Reading the edits to a nanobody against a NUMOD4 domain-containing protein

The target is a NUMOD4 domain-containing protein from Pseudomonadaceae: MTTPAENITKEGIEVKPGQVWEDLDKRGYGRQCKVMSIEDGKANMQHYARGRLGSKTTVSIRRMHTHSTGWKLVSQ

The starting nanobody, numbered sequentially along its chain, is: QVQLQESGGGLVQPGSSLRLSCAASGFTFSKYNMHWVRQAPGKGPEWVSIIWGNEGADNYATSVKGRFSISRDNPSKTLYLQMNSLRPEDSAVYYCARGQYPNDDYGHPNGDFKYRGQGTQVTVSS

Backbone model:
């Protein structure tokens, strides 16, 4: 089994280091996070604002879609 | 001990501006995300705005975006809310609230925060 499918969201977006994504979960209050690395179908991210990195979070790529409490790609 | 004290509320006419303040003590202010939450009579709390501690970014509920501006002064441990173009539906008790942990990214989406002050009343009426 190849790993490329597990790094692709349900909407067909390949998740890559350097990308910035917006958290659509209301509990995150519209935070934007930068992908730092990919491991085992998960994106290791950090809160990203004004060129600075903050708190770390790990998100399953399968949950990185634009529905409900998902995530939205903001920049490559 | 965490203490938050809001001030700056009052009775104003529609279209007016107000600036709320929140004095904080008992914790390392700069390390915590700070929020404004409001509660109108007979309604549940409504989250209004956040300012992140270590990034300095801010965000707003859609009902106030473009009219309200959150800011903080870390040396004086003070949080502010500038409210412009006030409407009758903005009338509420406004609470300053702190995130549960330093640099936490998640909170309660409906504005039900563990650490909040006693509030300051804002009334917008003709």
């Amino acid at each position: 089994m190849t790993t490329p499918a597990e790094n692709i969201t349900k909407e067909g977006i390949e998740v890559k280091p350097g990308q910035v994504w917006e958290d659509l979960d209301k509990r995150g209050y519209g935070r934007q996070c930068k992908v730092m690395s990919i491991e085992d179908g998960k994106a290791n991210m950090q809160h990203y604002a004004r060129g600075r990195l903050g708190s770390k979070t790990t998100v399953s790529i399968r949950r990185m879609h634009t529905h409900s409490t998902g995530w939205k790609l903001v920049s490559q | 001990q965490v203490q938050l004290q809001e001030s700056g509320g009052g009775l104003v006419q529609p279209g007016s501006s107000l600036r709320l303040s929140c004095a904080a003590s008992g914790f390392t202010f700069s390390k915590y995300n700070m929020h404004w939450v409001r509660q109108a009579p007979g309604k549940g709390p409504e989250w209004v705005s956040i300012i992140w501690g270590n990034e300095g970014a801010d965000n707003y509920a859609t009902s106030v975006k473009g009219r309200f501006s959150i800011s903080r002064d870390n040396p004086s441990k003070t949080l502010y809310l500038q409210m412009n173009s006030l409407r009758p539906e903005d009338s509420a008790v406004y609470y300053c609230a702190r995130g549960q942990y330093p640099n936490d990214d998640y909170g309660h989406p409906n504005g039900d925060f563990k650490y909040r002050g006693q509030g300051t009343q804002v009334t917008v009426s003709s």

Every structure and effect on binding here is a computed prediction, not a measurement.

Problem: Binder E55, in CDR2, hydrogen-bonds to target H47 and rests against A49 and G54. Binder D105, in CDR3, forms a salt bridge with target R31. How does E55S/D105P compare with the starting design?

Solution: It is predicted to bind worse, so the start remains the current lead. The variant cannot be placed reliably on the target, and neither edit can be blamed individually.

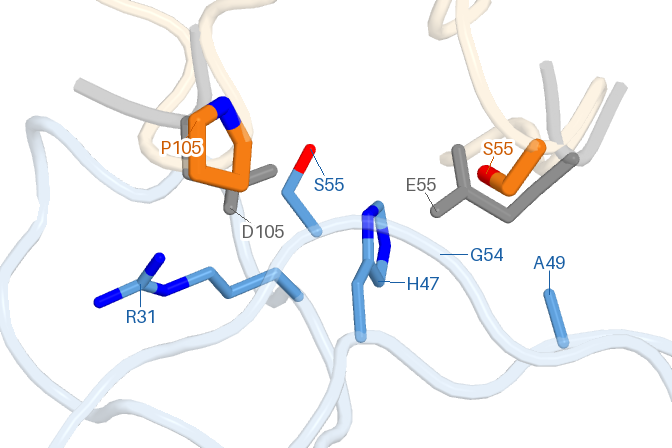
E55S/D105P with target R31, H47, A49, G54 and S55; old side chains are gray, new ones orange and target residues blue. Dashes in these pictures mark polar contacts in a single prediction; a bond that most other predictions lack is treated as absent in the text.

Problem: E55D keeps the charge but shortens the side chain that reaches target H47, A49 and G54. What follows?

Solution: Predicted binding is about the same, and the edit is dropped. D55 only grazes target H47, A49 and R52, suggesting that the glutamate's hydrogen bond adds little here.

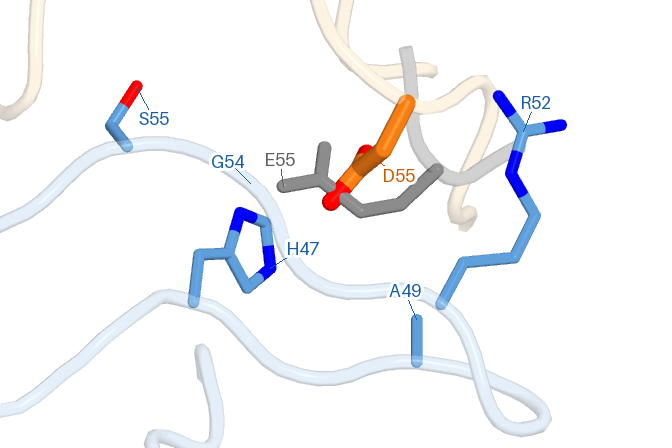
E55D with target H47, A49, R52, G54 and S55.

Problem: Binder I50, in CDR2, lies against Y29 in a target loop. What does I50P do?

Solution: It underperforms in silico. No dependable bound arrangement emerges, but proline, which lacks a backbone NH, may distort the strand that helps cradle target Y29.

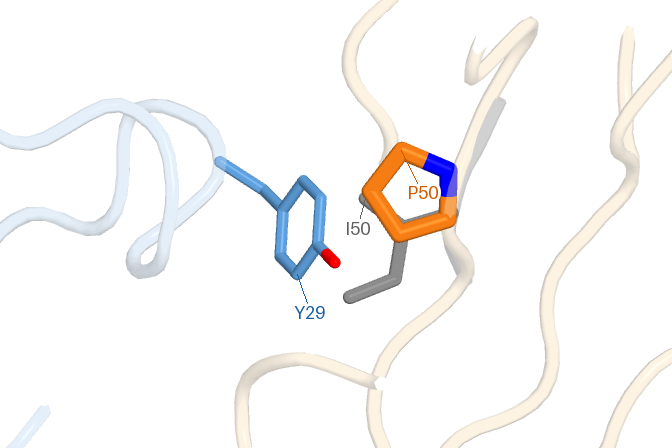
I50P, laid onto the earlier design's pose, with target Y29.

Problem: Binder H108, in CDR3, hydrogen-bonds through its backbone to target Y29. How does H108Y fare?

Solution: It is expected to bind about as well and is not kept. Y108 makes the same backbone bond, so the choice between these rings seems to matter little.

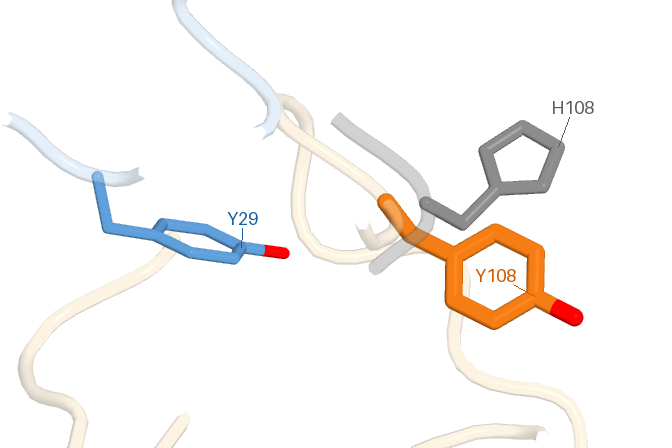
H108Y with target Y29.

Problem: In CDR2, the backbone of G56 hydrogen-bonds to target R50, and binder N59 bonds to the backbone of target Y29. What comes of G56W/N59T?

Solution: The variant ties in silico, and the current lead stays. W56 spreads across target H47, Y48, A49, R52 and G54, while T59 keeps the Y29 bond and meets target G30. Binder Y106 gains a hydrogen bond to target R27 but loses those to D23 and R31, and binder E55 loses its bond to H47. Gains and losses may cancel.

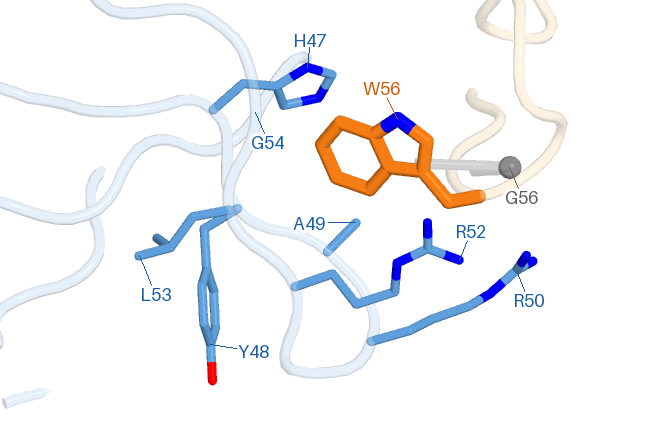
G56W with target H47, Y48, A49, R50, R52, L53 and G54.

Problem: Binder A57, in CDR2, brushes target A49 and R50. In CDR3, G107 shares a backbone-to-backbone hydrogen bond with R27 in a target helix. What is the effect of A57W/G107I?

Solution: The pair is predicted to impair binding. The modelled complex is too uncertain to interpret, and although added bulk is a plausible cause, it could act at either site.

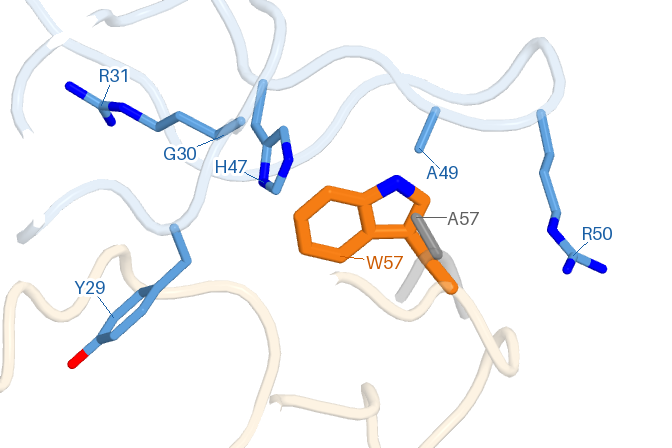
A57W with target Y29, G30, R31, H47, A49 and R50.

Problem: Binder E55 still contacts target H47, A49 and G54, and binder A57 only skims A49 and R50. How does E55D/A57L compare?

Solution: It is expected to be a far stronger binder and becomes the current lead. L57 settles against H47, Y48, R52 and G54 on the target's strands. D55 hydrogen-bonds to target H47 and to both the side chain and backbone of S55. Binder N54 also bonds to S55, though binder Y106 loses its bond to R31 and binder P109 leaves target K26. Since E55D alone is neutral, leucine probably drives the gain, covering nonpolar surface and perhaps helping the aspartate reach its partners.

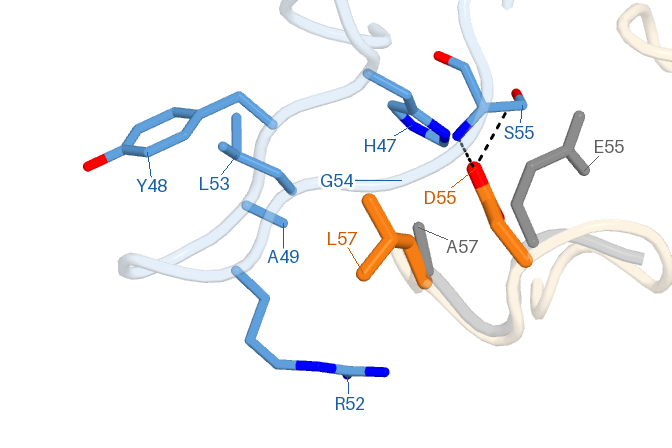
E55D/A57L, the old binder laid onto the new pose, with target H47, Y48, A49, R52, L53, G54 and S55.

Problem: In CDR3, G107 bonds to the backbone of target R27, and F113 leans on target Y29. What does G107A/F113G do?

Solution: Predicted binding hardly moves, and neither edit is kept. A107 preserves the backbone bond, while G113 has no lasting target contact. Binder H108 loses its bond to Y29, but binder P109 now meets that residue, which may compensate.

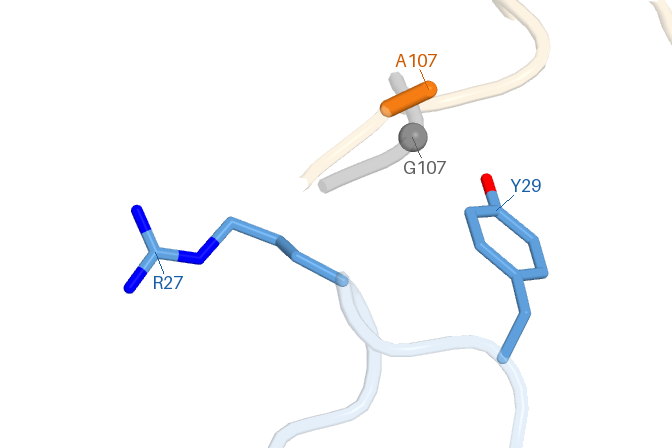
G107A with target R27 and Y29.

Problem: Binder Y101, in CDR3, makes no consistent target contact, and D105 now only grazes target R31 and S55. How does Y101N/D105P fare?

Solution: It outperforms the current lead in silico and replaces it. N101 stays off the target, and P105 lightly touches target R27 and R31. Binder Y106, however, now presses against target D23 and regains its hydrogen bond to R31. Proline may steady the loop and position this tyrosine, but the edits are not tested separately.

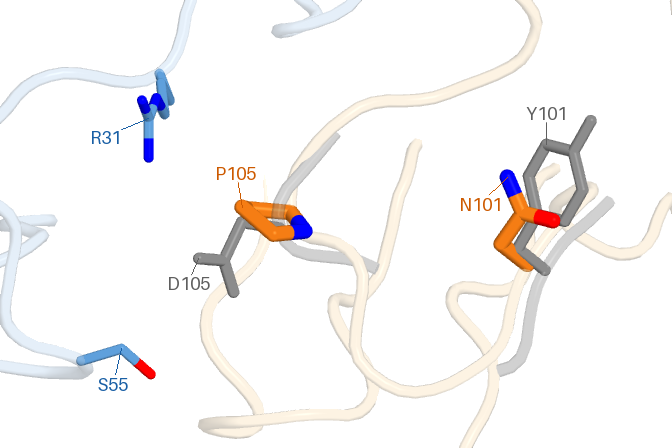
Y101N/D105P with target R31 and S55.

Problem: In the current lead, L57 sits against target H47, Y48, A49 and R52. What happens with L57W?

Solution: Binding is predicted to be far worse. W57 keeps target H47 and A49 but trades Y48 and R52 for G30 and R31. Binder D55 loses its close fit against H47 and G54 and its bond to the target S55 backbone. The indole seems too large for leucine's site, disturbing the polar contacts nearby.

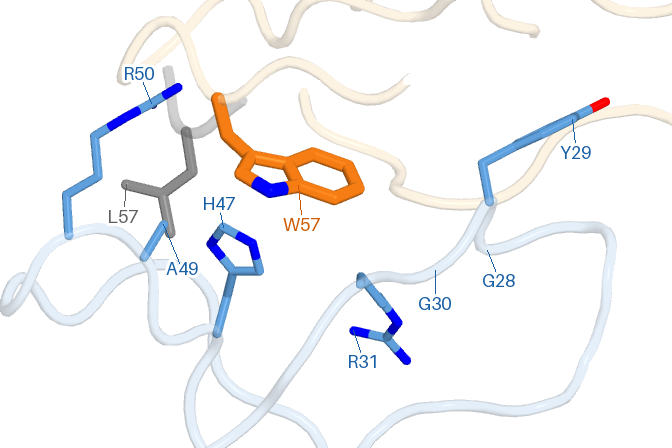
L57W with target G28, Y29, G30, R31, H47, A49 and R50.

Problem: Binder H108 now makes only glancing contact with target R27 and Y29. What does H108P do?

Solution: The edit is predicted to boost binding and is carried forward. The backbones of binder P108 and G107 both hydrogen-bond to target Y29, and binder P105 closes onto target R31. Proline restricts backbone rotation, so it probably holds CDR3 in a shape suited to these contacts.

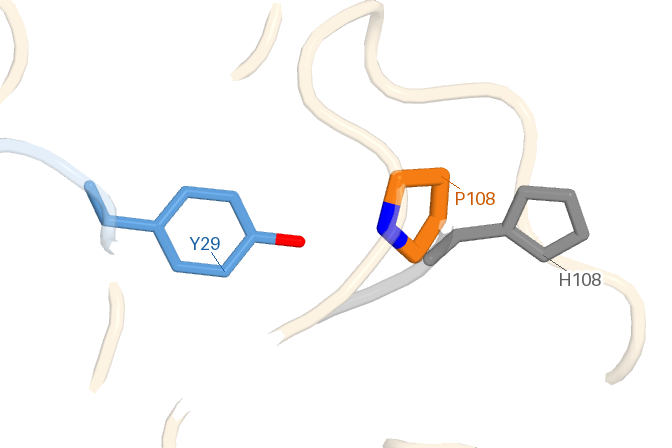
H108P with target Y29.

Problem: Binder D55 hydrogen-bonds to target H47 and S55 and, through its backbone, R52. Binder Y106 bonds to target D23 and R31 and lies along R27 and G28. How does D55S/Y106K compare?

Solution: A weaker binder is expected. The new serine keeps only the backbone bond to R52, binder N54 loses its bond to target S55, and L57 leaves target Y48. K106 forms salt bridges with target D23 and D25 but sits near the positive R27 and R31. Charge repulsion, lost hydrogen bonds or both could be responsible.

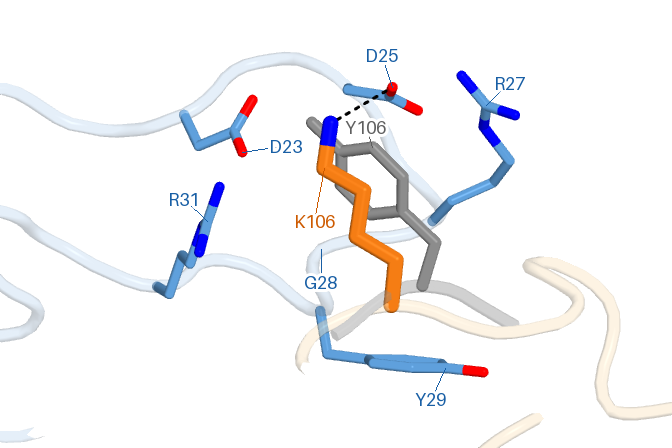
Y106K with target D23, D25, R27, G28, Y29 and R31.

Problem: Binder Y106 hydrogen-bonds to target D23 and R31, and the backbone of P108 to target Y29. What comes of Y106F/P108A?

Solution: This variant underperforms in silico. F106 touches target D25, R27 and G28 but makes none of tyrosine's hydrogen bonds. A108 keeps its backbone bond and binder F113 meets Y29, yet binder P105, G107 and P109 lose contacts with target R31, Y29 and K26, respectively. The missing hydroxyl and a looser loop are both plausible causes.

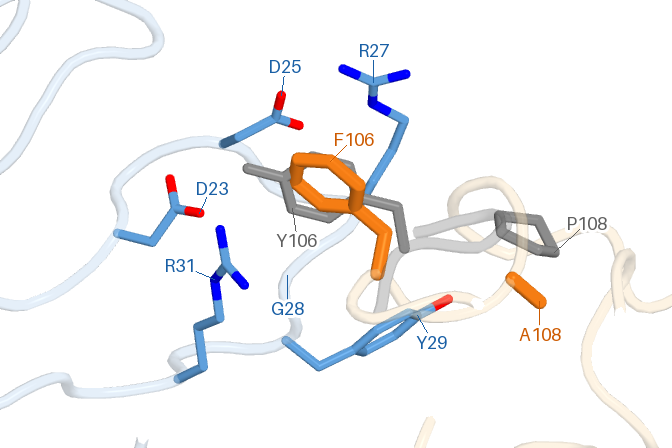
Y106F/P108A with target D23, D25, R27, G28, Y29 and R31.

Problem: Binder Y106 nestles among target D23, R27, G28 and R31, while F113 just reaches target Y29. What is the effect of Y106R/F113Y?

Solution: Together the edits are predicted to diminish binding. Y113 gains a hydrogen bond to Y29, but R106 contacts only R27, and the same contacts of binder P105, G107 and P109 disappear again. Arginine may fit poorly among the target's own arginines, although its effect is not isolated.

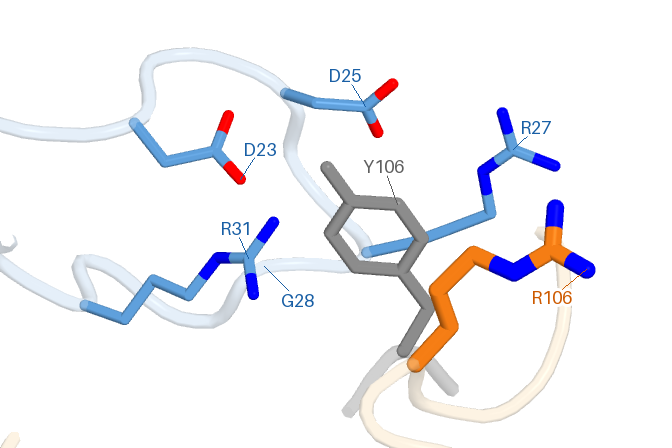
Y106R with target D23, D25, R27, G28 and R31.

Problem: Binder G56 now only brushes target R52. How does G56Y fare?

Solution: It roughly matches the current lead in silico and is set aside. Y56 also merely brushes R52, so the ring probably points toward solvent.

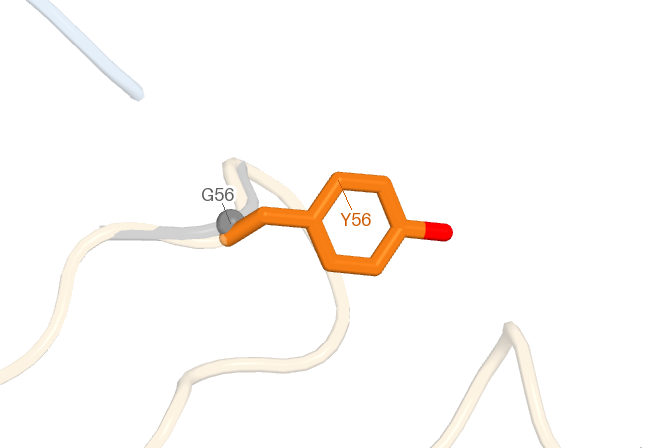
G56Y, with no target residue close enough to be drawn.

Problem: G56Q/Y106E replaces that same glycine and the tyrosine bonded to target D23 and R31. What follows?

Solution: The variant is predicted to bind worse. Q56 stays at the fringe of target R52, and E106 only skims target R27 and Y29. Binder F113 gains contact with Y29, while P105 loses R31. Because position 56 tolerates a large side chain, losing Y106 is the likelier cause.

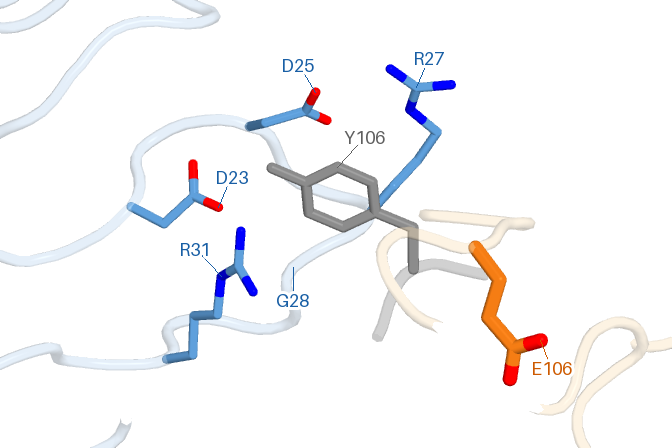
Y106E with target D23, D25, R27, G28 and R31.

Problem: Binder D58, in CDR2, forms a salt bridge with R50 in a target loop. What does D58E do?

Solution: Predicted binding is essentially unchanged, and D58 stays. The longer E58 pairs with both target R50 and R52, but the cost of ordering a more flexible side chain may offset the added bridge.

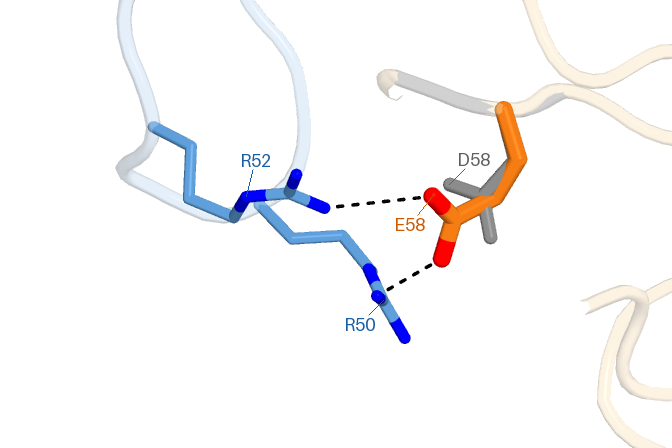
D58E with target R50 and R52.

The best design overall carries E55D/A57L/Y101N/D105P/H108P and is predicted to bind far better than the start: QVQLQESGGGLVQPGSSLRLSCAASGFTFSKYNMHWVRQAPGKGPEWVSIIWGNDGLDNYATSVKGRFSISRDNPSKTLYLQMNSLRPEDSAVYYCARGQNPNDPYGPPNGDFKYRGQGTQVTVSS

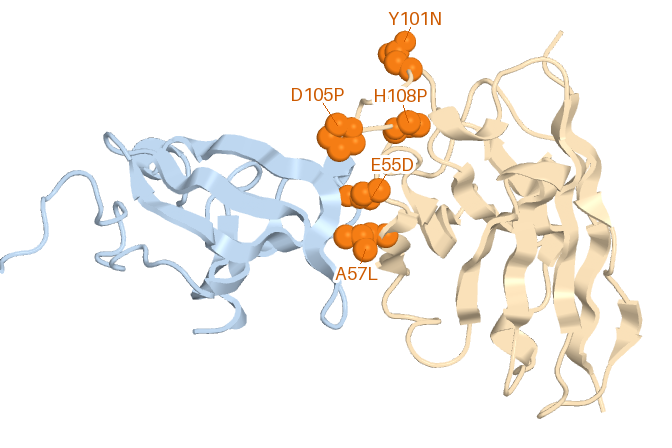
The whole final complex, target pale blue and binder pale orange, with side chains that differ from the start as orange spheres.

The predictions favor a binder that surrounds target Y29 with H35, W47, I50 and W52, while binder N59 bonds to that loop's backbone. Against the target's strands, they favor a medium-sized nonpolar side chain, L57, beside the short hydrogen-bonding residues N54 and D55. Either acid at binder position 58 can pair with target R50, and position 56 is permissive.

In CDR3, they favor tyrosine at 106, whose ring and hydroxyl appear to suit the mixed charges of target D23, R27 and R31. Around it they favor a small residue at 107 and proline at 108, and possibly at 105, presenting the loop's backbone to target R27 and Y29. They argue against proline at 50, tryptophan at 57 and replacing Y106: every variant without that tyrosine underperforms in silico, though each also carries another edit.